# Antibody Variants Against a Glycine Cleavage System H Protein

The target was the glycine cleavage system H protein from Bdellovibrionales: MGFHVPEDLYYTKEHEWAQVDENIVTVGLTEFAQDQLGEVVYVDLPEEGQKVTQGQTFGVVESVKAVSDLFAPVSGTVIEVNSSLLDDPSSLNDDPNNDGWLVRIEMDSEKELANLLRAPEYKKLISEK

The starting antibody Fv, numbered sequentially along each chain, was: VH: EVQLQESGPSLVKPSQTLSLTCSVTGDSITSNGWSWIRKFPGNKLEYMGYIRSNGGTYYHPSLKSRISITRDTSKNQYYLQLNSVTTEDTATYYCARSNYDYWGQGTSVTVSS VL: DIVLTQSPATLSVTPGDSVSLSCRASQSVGKLLHWYQQKSHESPRLLIKYGKTLESGIPSRFSGSGSGTDFTLSINSVETEDFGMYFCQQVQSFPRTFGGGTKLEIK

Co-folded model of the target and the binder:
């Protein structure tokens, strides 16, 4: 049984998805990532206006099992944060590709997208043990 | 400095194909996304679609059956093709960078027999 | 499609007046709204991005506020070069959509 990996997204090796809508990048955790974490109880997200750098941490997610860093898929400026997750992070588990989005980033350059995985490569990554 | 310039015919007959070129200087078209927007008589702006840095496209659903956006990376140009035009396609056509900070001057296109 | 309704359709003022222009969205766009100025026979000029962020090179008399469905563009002490059309645009979802515009004209 496979995880849902939308073809239209970009992926990090750290299991973040990135939806690219022109210069705006919406970031979340993959279905695989939330399954591995288990029940999420807390998320720490950056402030609007904060700069982020591709491959560096921008936040933290805590589950009943573990604490994990969140890694930026692109460099840019945080323009929106999903504040509903600060009160109730359950959407990260229940609807990771939609309501469970974390941040939106105005990316500095589309050139960094070449460093990300597309769905075939990500599917291969999560199928390897 | 980034500059965009539209070029193409100012008059097209109904049922023909409208073809426009956007020439970009000061930036590489493979580093950003690029959009086409048109303004109808009466000051109504319509987003038509864009081409991503990797060549992928998005088209407005109302235009999807007759629009094509393509590019030539060696010329640093991207293109609008709109098939089967009618008088309703009469507008000023703009190219723009997809963060909307730079726009071309616009080119006026009349569809008339 | 997200409909943006701008009001008023026309606003007549004397240079030196301060004004506010409204843009209302048919559903929430968060902060993902831009404001443009367009003068006759010119291309749109980006003024404000993401609701409140002033674009580089835009005079500080322009400001933006709001989130969700209600947005305001404010011009403090209108100057003669400010007369023209003003449009809002949402960038929350595809297709991108624009408001019908507000014409700022000399009284």
């Amino acid at each position: 049984m496979g995880f849902h990996v939308p073809e239209d997204l970009y992926y990090t090796k750290e299991h973040e998805w990135a939806q690219v809508d022109e210069n705006i990048v919406t970031v979340g955790l993959t279905e695989f990532a939330q399954d591995q974490l288990g029940e999420v109880v807390y998320v720490d997200l950056p402030e609007e206006g904060q700069k982020v750098t591709q491959g560096q941490t921008f936040g933290v997610v805590e589950s009943v099992k573990a604490v994990s860093d969140l890694f930026a898929p692109v460099s840019g400026t945080v323009i929106e944060v999903n504040s509903s997750l600060l009160d109730d992070p359950s959407s990260l588990n229940d609807d990771p590709n939609n309501d469970g989005w974390l941040v939106r980033i105005e990316m500095d350059s589309e050139k960094e997208l070449a460093n990300l995985l597309r769905a075939p490569e990500y599917k291969k990554l999560i199928s390897e043990k | 400095e980034v500059q965009l310039q539209e070029s193409g015919p100012s008059l097209v007959k109904p049922s023909q194909t409208l073809s426009l070129t956007c020439s970009v200087t000061g930036d590489s078209i493979t580093s950003n996304g690029w959009s086409w927007i048109r303004k109808f008589p009466g000051n109504k702006l319509e987003y038509m679609g864009y081409i991503r840095s990797n060549g992928g496209t998005y088209y407005h659903p109302s235009l999807k059956s007759r629009i094509s956006i393509t590019r030539d990376t060696s010329k640093n140009q991207y293109y609008l093709q709109l098939n089967s035009v009618t008088t309703e396609d009469t507008a000023t056509y703009y190219c723009a960078r997809s963060n909307y900070d730079y726009w071309g001057q616009g080119t006026s296109v009349t569809v008339s027999s | 499609d997200i409909v943006l309704t701008q009001s008023p359709a026309t606003l007549s003022v004397t240079p030196g007046d301060s004004v506010s222009l409204s843009c209302r969205a048919s559903q929430s766009v968060g902060k993902l709204l831009h404001w443009y100025q367009q003068k006759s026979h010119e291309s749109p000029r980006l003024l404000i991005k993401y609701g409140k962020t002033l674009e580089s090179g835009i005079p500080s008399r322009f400001s933006g506020s709001g989130s969700g469905t209600d947005f305001t563009l404010s011009i403090n002490s209108v100057e003669t070069e400010d007369f023209g059309m003003y449009f809002c645009q949402q960038v929350q979802s595809f297709p991108r959509t624009f408001g019908g515009g507000t014409k700022l004209e000399i009284k």

All structures and effects on binding were computed rather than measured by experiment.

## 1. VH R52K + VL G30L + VL L32D

In the starting design, the first template, VH Arg52 hydrogen-bonded to the backbone of target Val20, VL Gly30 grazed Glu80, and VL Leu32 rested on Ile79. (Residues without a VH or VL label belong to the target.) The predicted binding outcome, relative to the template, was a large loss. No reliable complex emerged. A charge placed against hydrophobic Ile79 may have contributed.

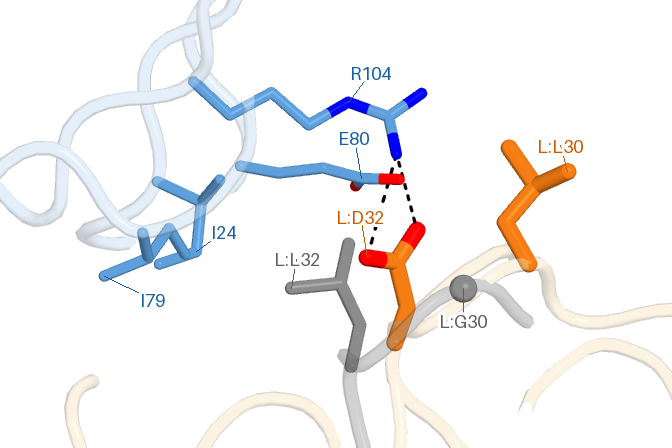
VL L32D and G30L near target Ile24, Ile79, Glu80 and Arg104, with old side chains gray, new ones orange and target residues blue. In every panel, a dashed line is a polar contact in that particular model; the description keeps to bonds found in a majority of the models.

## 2. VH S98D + VL Y50Q + VL Q92W

VH Ser98 lay against Glu22, and VL Gln92 brushed Arg104. VL Tyr50 hydrogen-bonded to Asn23 and Glu106 and covered Ile24 and Ile79. In this variant, predicted recognition of the target was far poorer than in the template. Its placement was uncertain, plausibly because it lost an aromatic ring and brought a carboxylate toward Glu22.

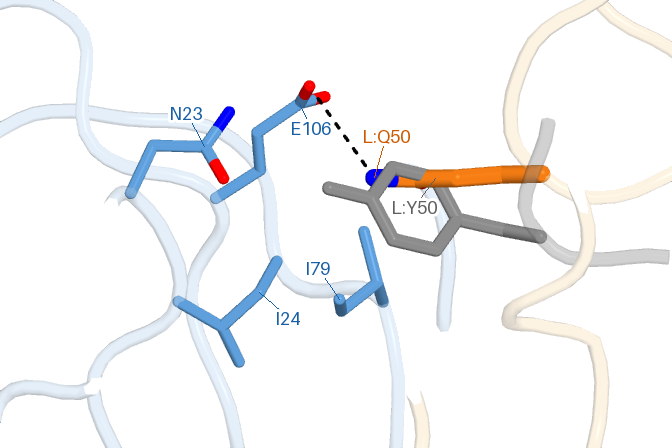
VL Y50Q beside target Asn23, Ile24, Ile79 and Glu106.

## 3. VH S31I + VH S98H

VH Ser31 shared a backbone hydrogen bond with Glu110 and touched Lys111, while VH Ser98 adjoined Glu22. Computed binding strength seemed much lower than for the template. No dependable binding mode was found, so the contacts could not show which larger side chain was responsible.

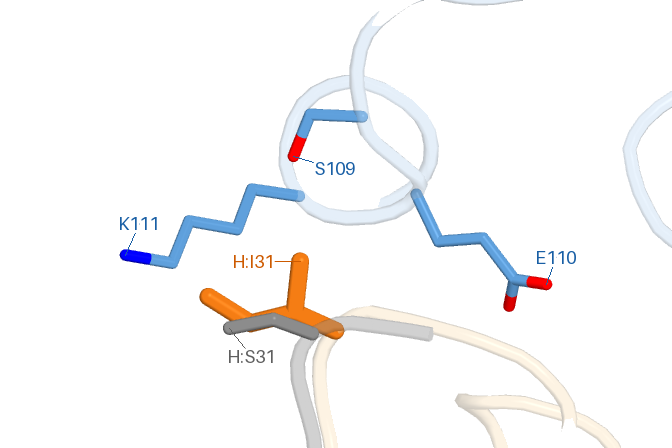
VH S31I, overlaid on the template pose, near target Ser109, Glu110 and Lys111.

## 4. VH S53G + VH Y100I + VL K49E

VH Ser53 hydrogen-bonded to Glu110 and VH Tyr100 to Glu22, while framework VL Lys49 formed a salt bridge with Glu106. These replacements were predicted to render the antibody far less potent at binding. The model gave no trustworthy arrangement. Removing hydroxyl donors and reversing a charge probably left these glutamates poorly complemented.

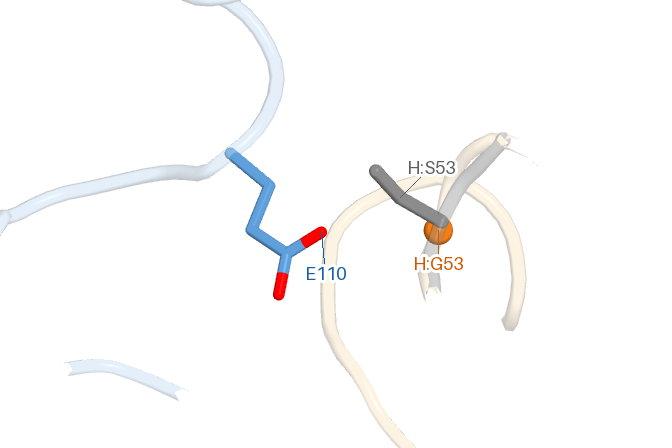
VH S53G, overlaid on the template pose, beside target Glu110.

## 5. VH S31D + VH N32H

In CDR-H1, VH Ser31 contacted Glu110 and Lys111, and VH Asn32 just reached Glu110. Against the target, S31D + N32H made for a better predicted binder. VH Asp31 kept the backbone hydrogen bond and added a salt bridge with Lys111, whereas VH His32 only skimmed Asp108, Ser109 and Glu110. The charge pair was the likelier cause, although it was not tested alone. This variant became the template.

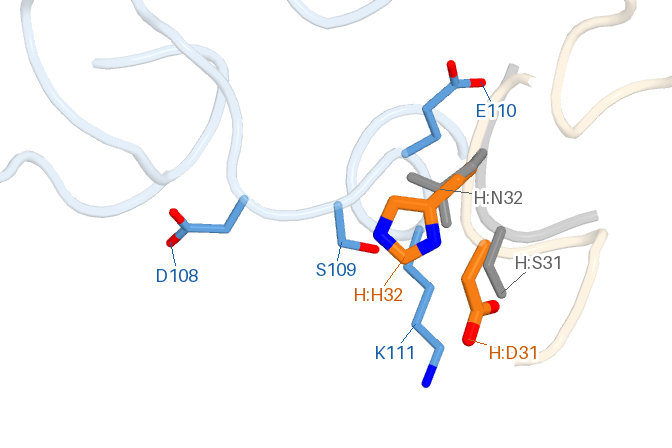
VH S31D and N32H beside target Asp108, Ser109, Glu110 and Lys111.

## 6. VH G33L + VH R52E

The backbone of VH Gly33 hydrogen-bonded to Glu110, and VH Arg52 now only grazed Val20 and Glu110. Compared with the template, the computed outcome was a loss. VH Leu33 packed against Glu22, Asn23 and Glu110, but VH Glu52 put negative charge near Glu110, and VH Asp31 lost its backbone bond. Repulsion may have unsettled this region despite new hydrogen bonds elsewhere.

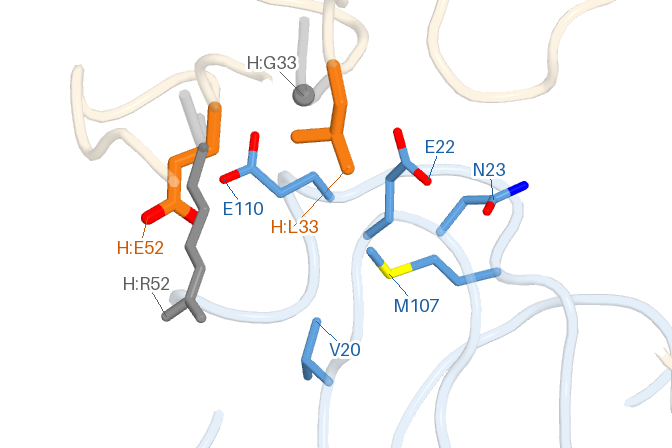
VH G33L and R52E among target Val20, Glu22, Asn23, Met107 and Glu110.

## 7. VH D31S + VH H32K

VH Asp31 paired with Lys111, and VH His32 lay loosely along Asp108 to Glu110. Modelled recognition was poorer in the D31S + H32K variant than in the template. VH Ser31 retained only the backbone bond to Glu110, and VH Lys32 gained no firm partner. This supported, without proving, the value of the Lys111 salt bridge.

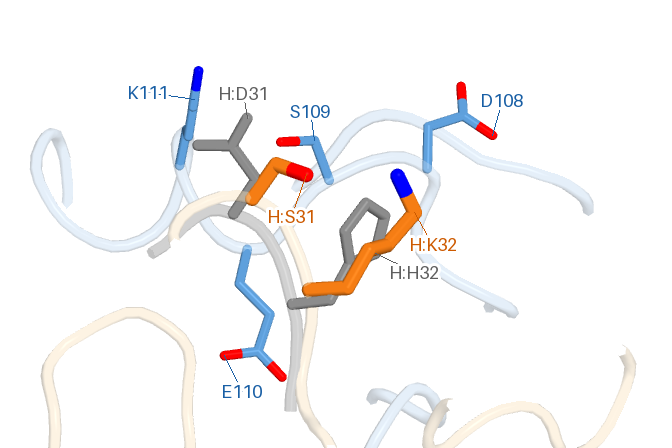
VH D31S and H32K beside target Asp108, Ser109, Glu110 and Lys111.

## 8. VH D31W + VL L32R + VL R96D

VH Asp31 and VL Arg96 formed salt bridges with Lys111 and Glu22, respectively, and VL Leu32 sat on Ile24 and Ile79. Predicted binding strength fell far below that of the template. No convincing complex formed. Likely causes included broken charge pairs, an acid facing Glu22 and a charge on the isoleucine patch.

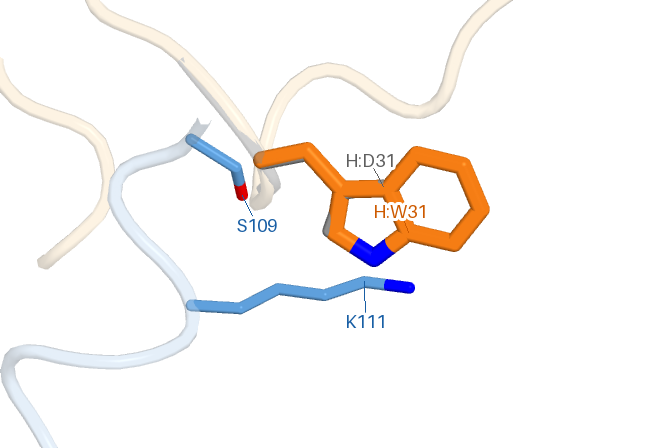
VH D31W, overlaid on the template pose, near target Ser109 and Lys111.

## 9. VH G33P + VH N99P + VL G30S

VH Gly33 hydrogen-bonded to Glu110, VH Asn99 leaned on Asn23, and VL Gly30 had slight contact with Glu80. According to the model, these replacements rendered the antibody more potent at binding. VH Pro33 gave up the backbone bond but packed against Glu22 and Glu110, VH Pro99 met Glu106, and VL Ser30 hydrogen-bonded to Glu80. VH Arg52 also gained a salt bridge with Glu110. The prolines may have stiffened their loops, but no replacement could be credited individually. All three entered the template.

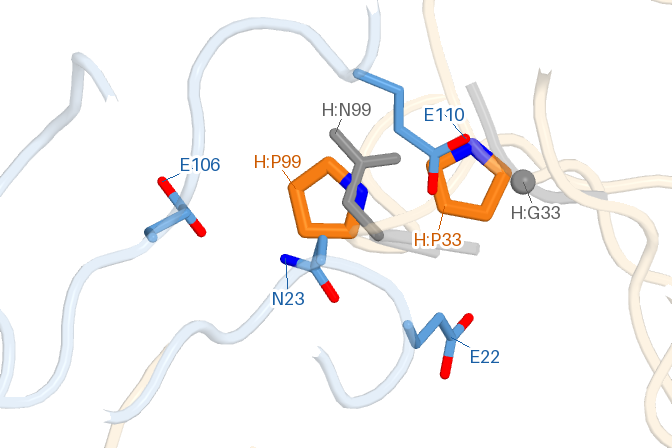
VH G33P and N99P near target Glu22, Asn23, Glu106 and Glu110.

## 10. VH S35N + VH R52W + VH S53M

VH Ser35 hydrogen-bonded to Glu22, VH Arg52 engaged Tyr10 and Glu110, and VH Ser53 also bonded to Glu110. The combination made for a much worse predicted binder, with no well-defined position on the target. Bulky, largely nonpolar side chains probably served Glu110 less well than the charge and hydroxyl they replaced.

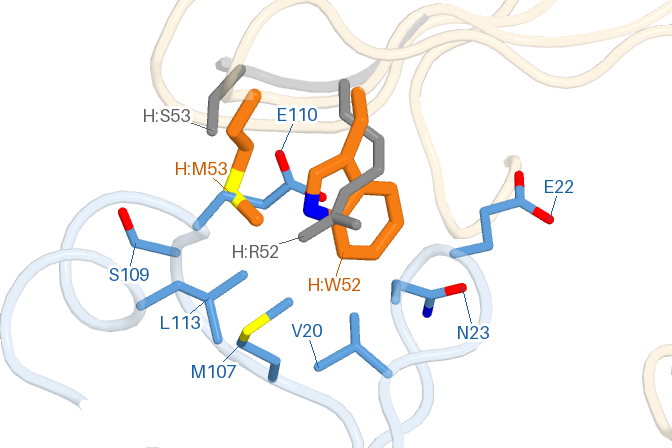
VH R52W and S53M, overlaid on the template pose, near target Val20, Glu22, Asn23, Glu110 and Leu113.

## 11. VH S35R + VL Y50N

VH Ser35 bonded to Glu22, while VL Tyr50 bonded to Asn23 and Glu106 and lay on Ile79. The modelled outcome, measured against the template, was a loss. VH Arg35 formed a salt bridge with Glu22, but VH Tyr100 lost its hold on that residue, and VL Asn50 kept only the Ile79 contact. The new charge pair apparently could not make up for the lost tyrosine interactions.

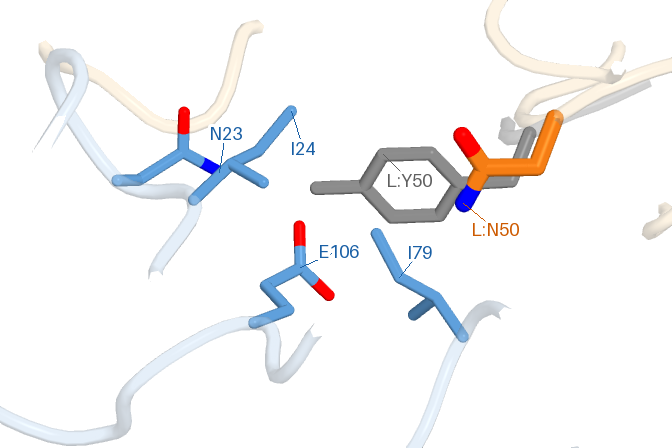
VL Y50N beside target Asn23, Ile24, Ile79 and Glu106.

## 12. VH N54H + VH S98R + VH Y100G

VH Asn54 brushed Tyr10, while VH Ser98 and VH Tyr100 both hydrogen-bonded to and packed against Glu22. Predicted recognition was poorer than in the template. VH Arg98 paired with Glu22, but VH Gly100 made no lasting contact, VH His54 remained peripheral, and VH Ser35 lost its bond. Again, an arginine seemed not to compensate for lost hydroxyl partners of Glu22.

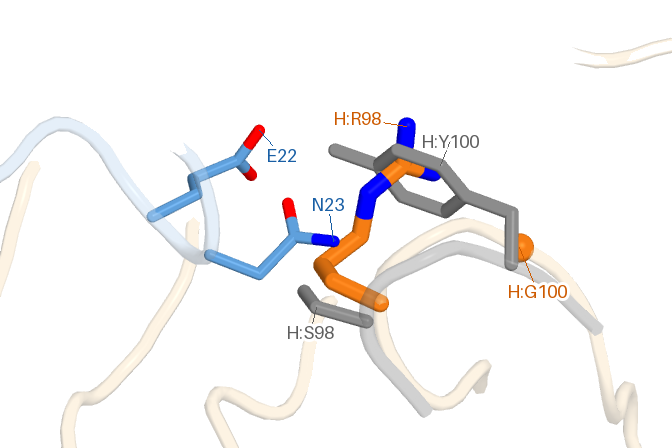
VH S98R and Y100G beside target Glu22 and Asn23.

## 13. VH Y50M + VL K31Q + VL F94I

VH Tyr50 packed against Glu22, VL Lys31 formed a salt bridge with Glu48, and VL Phe94 had no persistent contact. Computed binding strength seemed far lower than for the template. VH Met50 still touched Glu22, VL Gln31 bonded to Glu80 through its backbone, and VL Ile94 met Asp21. Losing the Glu48 bridge and several VH contacts probably mattered, but did not clearly explain so large a decline.

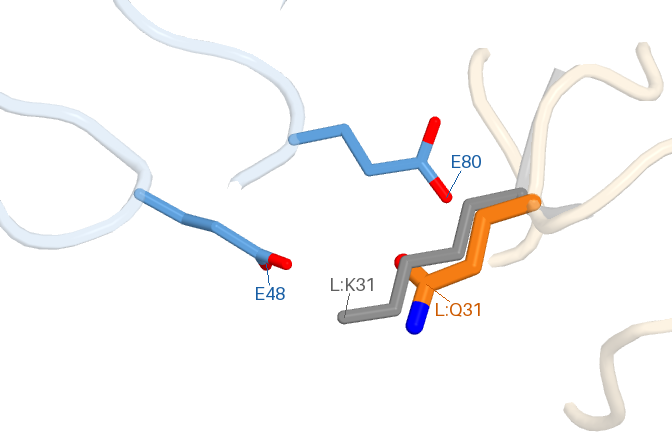
VL K31Q near target Glu48 and Glu80.

## 14. VH H32R + VH R52Y + VL F94H

VH His32 bonded to the Asp108 backbone, VH Arg52 held Tyr10 and Glu110, and VL Phe94 lacked a steady partner. These replacements were predicted to leave the antibody about equally potent. VH Arg32 made only glancing contacts, VH Tyr52 packed against Glu22 and Glu110 and bonded to the Glu22 backbone, and VL His94 bonded to Asp21. Gains and losses may have cancelled, and the template was retained.

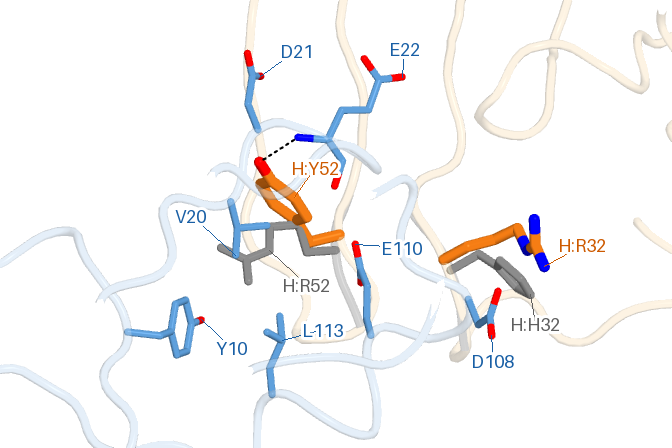
VH R52Y and H32R near target Tyr10, Asp21, Glu22, Asp108 and Glu110.

## 15. VH D31H + VH P33R + VL Y50K

VH Asp31 paired with Lys111, VH Pro33 touched Glu22 and Glu110, and VL Tyr50 engaged Asn23, Ile79 and Glu106. The changes made for a far worse binder in the model, which could not place it reliably. Added positive charge, although attractive to glutamates, presumably did not offset the lost salt bridge and ring packing.

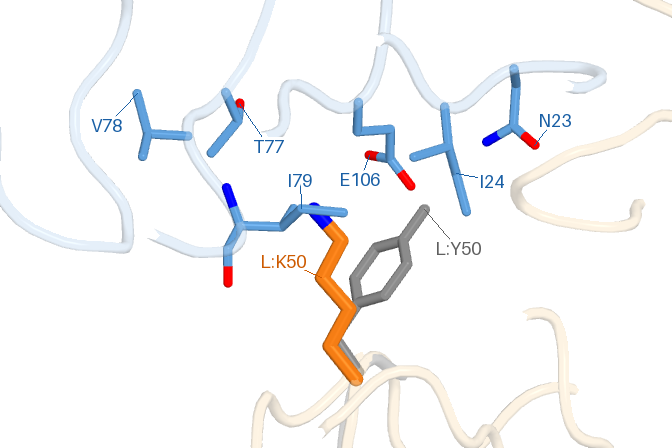
VL Y50K, overlaid on the template pose, near target Asn23, Ile24, Ile79 and Glu106.

## 16. VL Q92Y + VL S93G + VL F94Q

In CDR-L3, VL Gln92 grazed Asp21, while VL Ser93 and VL Phe94 had no stable contacts. The predicted outcome, relative to the template, was a gain. VL Gln94 hydrogen-bonded to Asp21, and VL Arg96 regained a bond to the Asp21 backbone, although VL Tyr50 lost its bond to Asn23. VL Tyr92 only skimmed Asp21 and Arg104, and VL Gly93 stayed clear. Better pairing with Asp21 probably helped, though VL His94 had also bonded there in variant 14 without a net gain. This variant became the template.

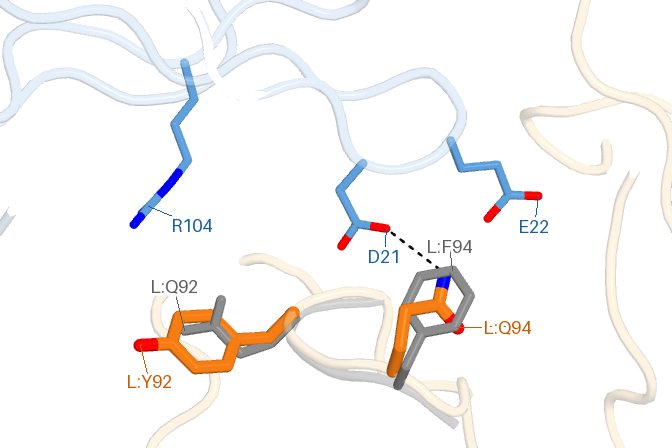
VL F94Q and Q92Y near target Asp21, Glu22 and Arg104.

## 17. VH S53R + VH P99Q

VH Ser53 bonded to Glu110 through backbone and side chain, and VH Pro99 rested on Glu106. Computed recognition of the target was roughly equal to that of the template. VH Arg53 kept the backbone bond and reached Lys111, VH Gln99 made only faint contacts, and VH Ser35 released Glu22. Added packing may have balanced the lost bonds, and the template was kept.

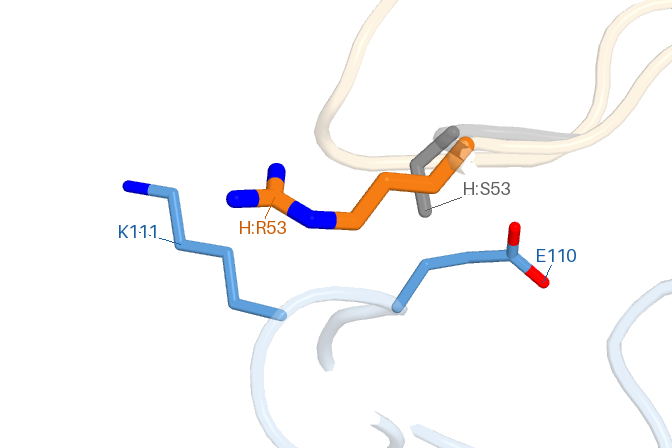
VH S53R beside target Glu110 and Lys111.

## The final design

Variant 16 was the best overall, with a confidently modelled interface and far better predicted binding than the starting design. It carried VH S31D + N32H + G33P + N99P and VL G30S + Q92Y + S93G + F94Q.

Its sequence was: VH: EVQLQESGPSLVKPSQTLSLTCSVTGDSITDHPWSWIRKFPGNKLEYMGYIRSNGGTYYHPSLKSRISITRDTSKNQYYLQLNSVTTEDTATYYCARSPYDYWGQGTSVTVSS VL: DIVLTQSPATLSVTPGDSVSLSCRASQSVSKLLHWYQQKSHESPRLLIKYGKTLESGIPSRFSGSGSGTDFTLSINSVETEDFGMYFCQQVYGQPRTFGGGTKLEIK

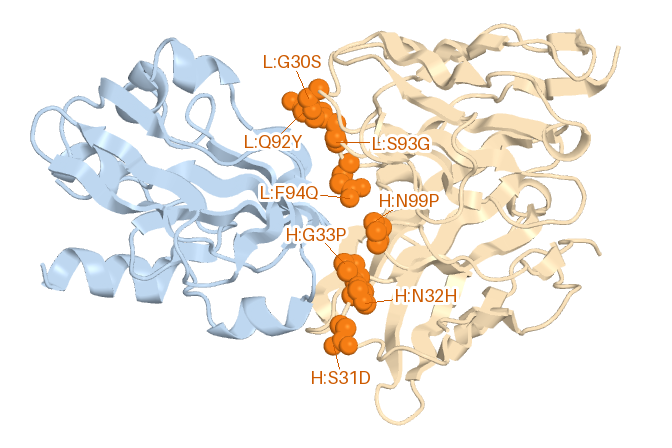
The final complex, with the target pale blue, the antibody pale orange and side chains differing from the start as orange spheres.

## What the predictions favored

The predictions favored hydrogen-bond donors and compact packing against a largely acidic surface. Glu22 was central, held by the hydroxyls of VH Ser35, Ser98 and Tyr100, the ring of VH Tyr50 and the charge of VL Arg96. Neighboring Asp21 suited a polar donor such as VL Gln94. Glu110 was served by VH Pro33, Arg52 and Ser53, although tyrosine at VH 52 and arginine at VH 53 appeared in variants of about equal standing.

Elsewhere, the preferred designs matched charges individually: VH Asp31 with Lys111, VL Lys31 with Glu48, and VL Lys49 with Glu106. They kept a hydroxyl at VL 30 for Glu80, and VL Tyr50 and Val91 over the Ile24 and Ile79 patch.

The predictions disfavored variants that put acids near Glu22, Glu106 or Glu110, charged VL 32, or removed VL Tyr50 or VH Tyr100. Extra positive charge did not rescue lost ring packing. Because every variant combined replacements, these preferences for single positions remained inferences.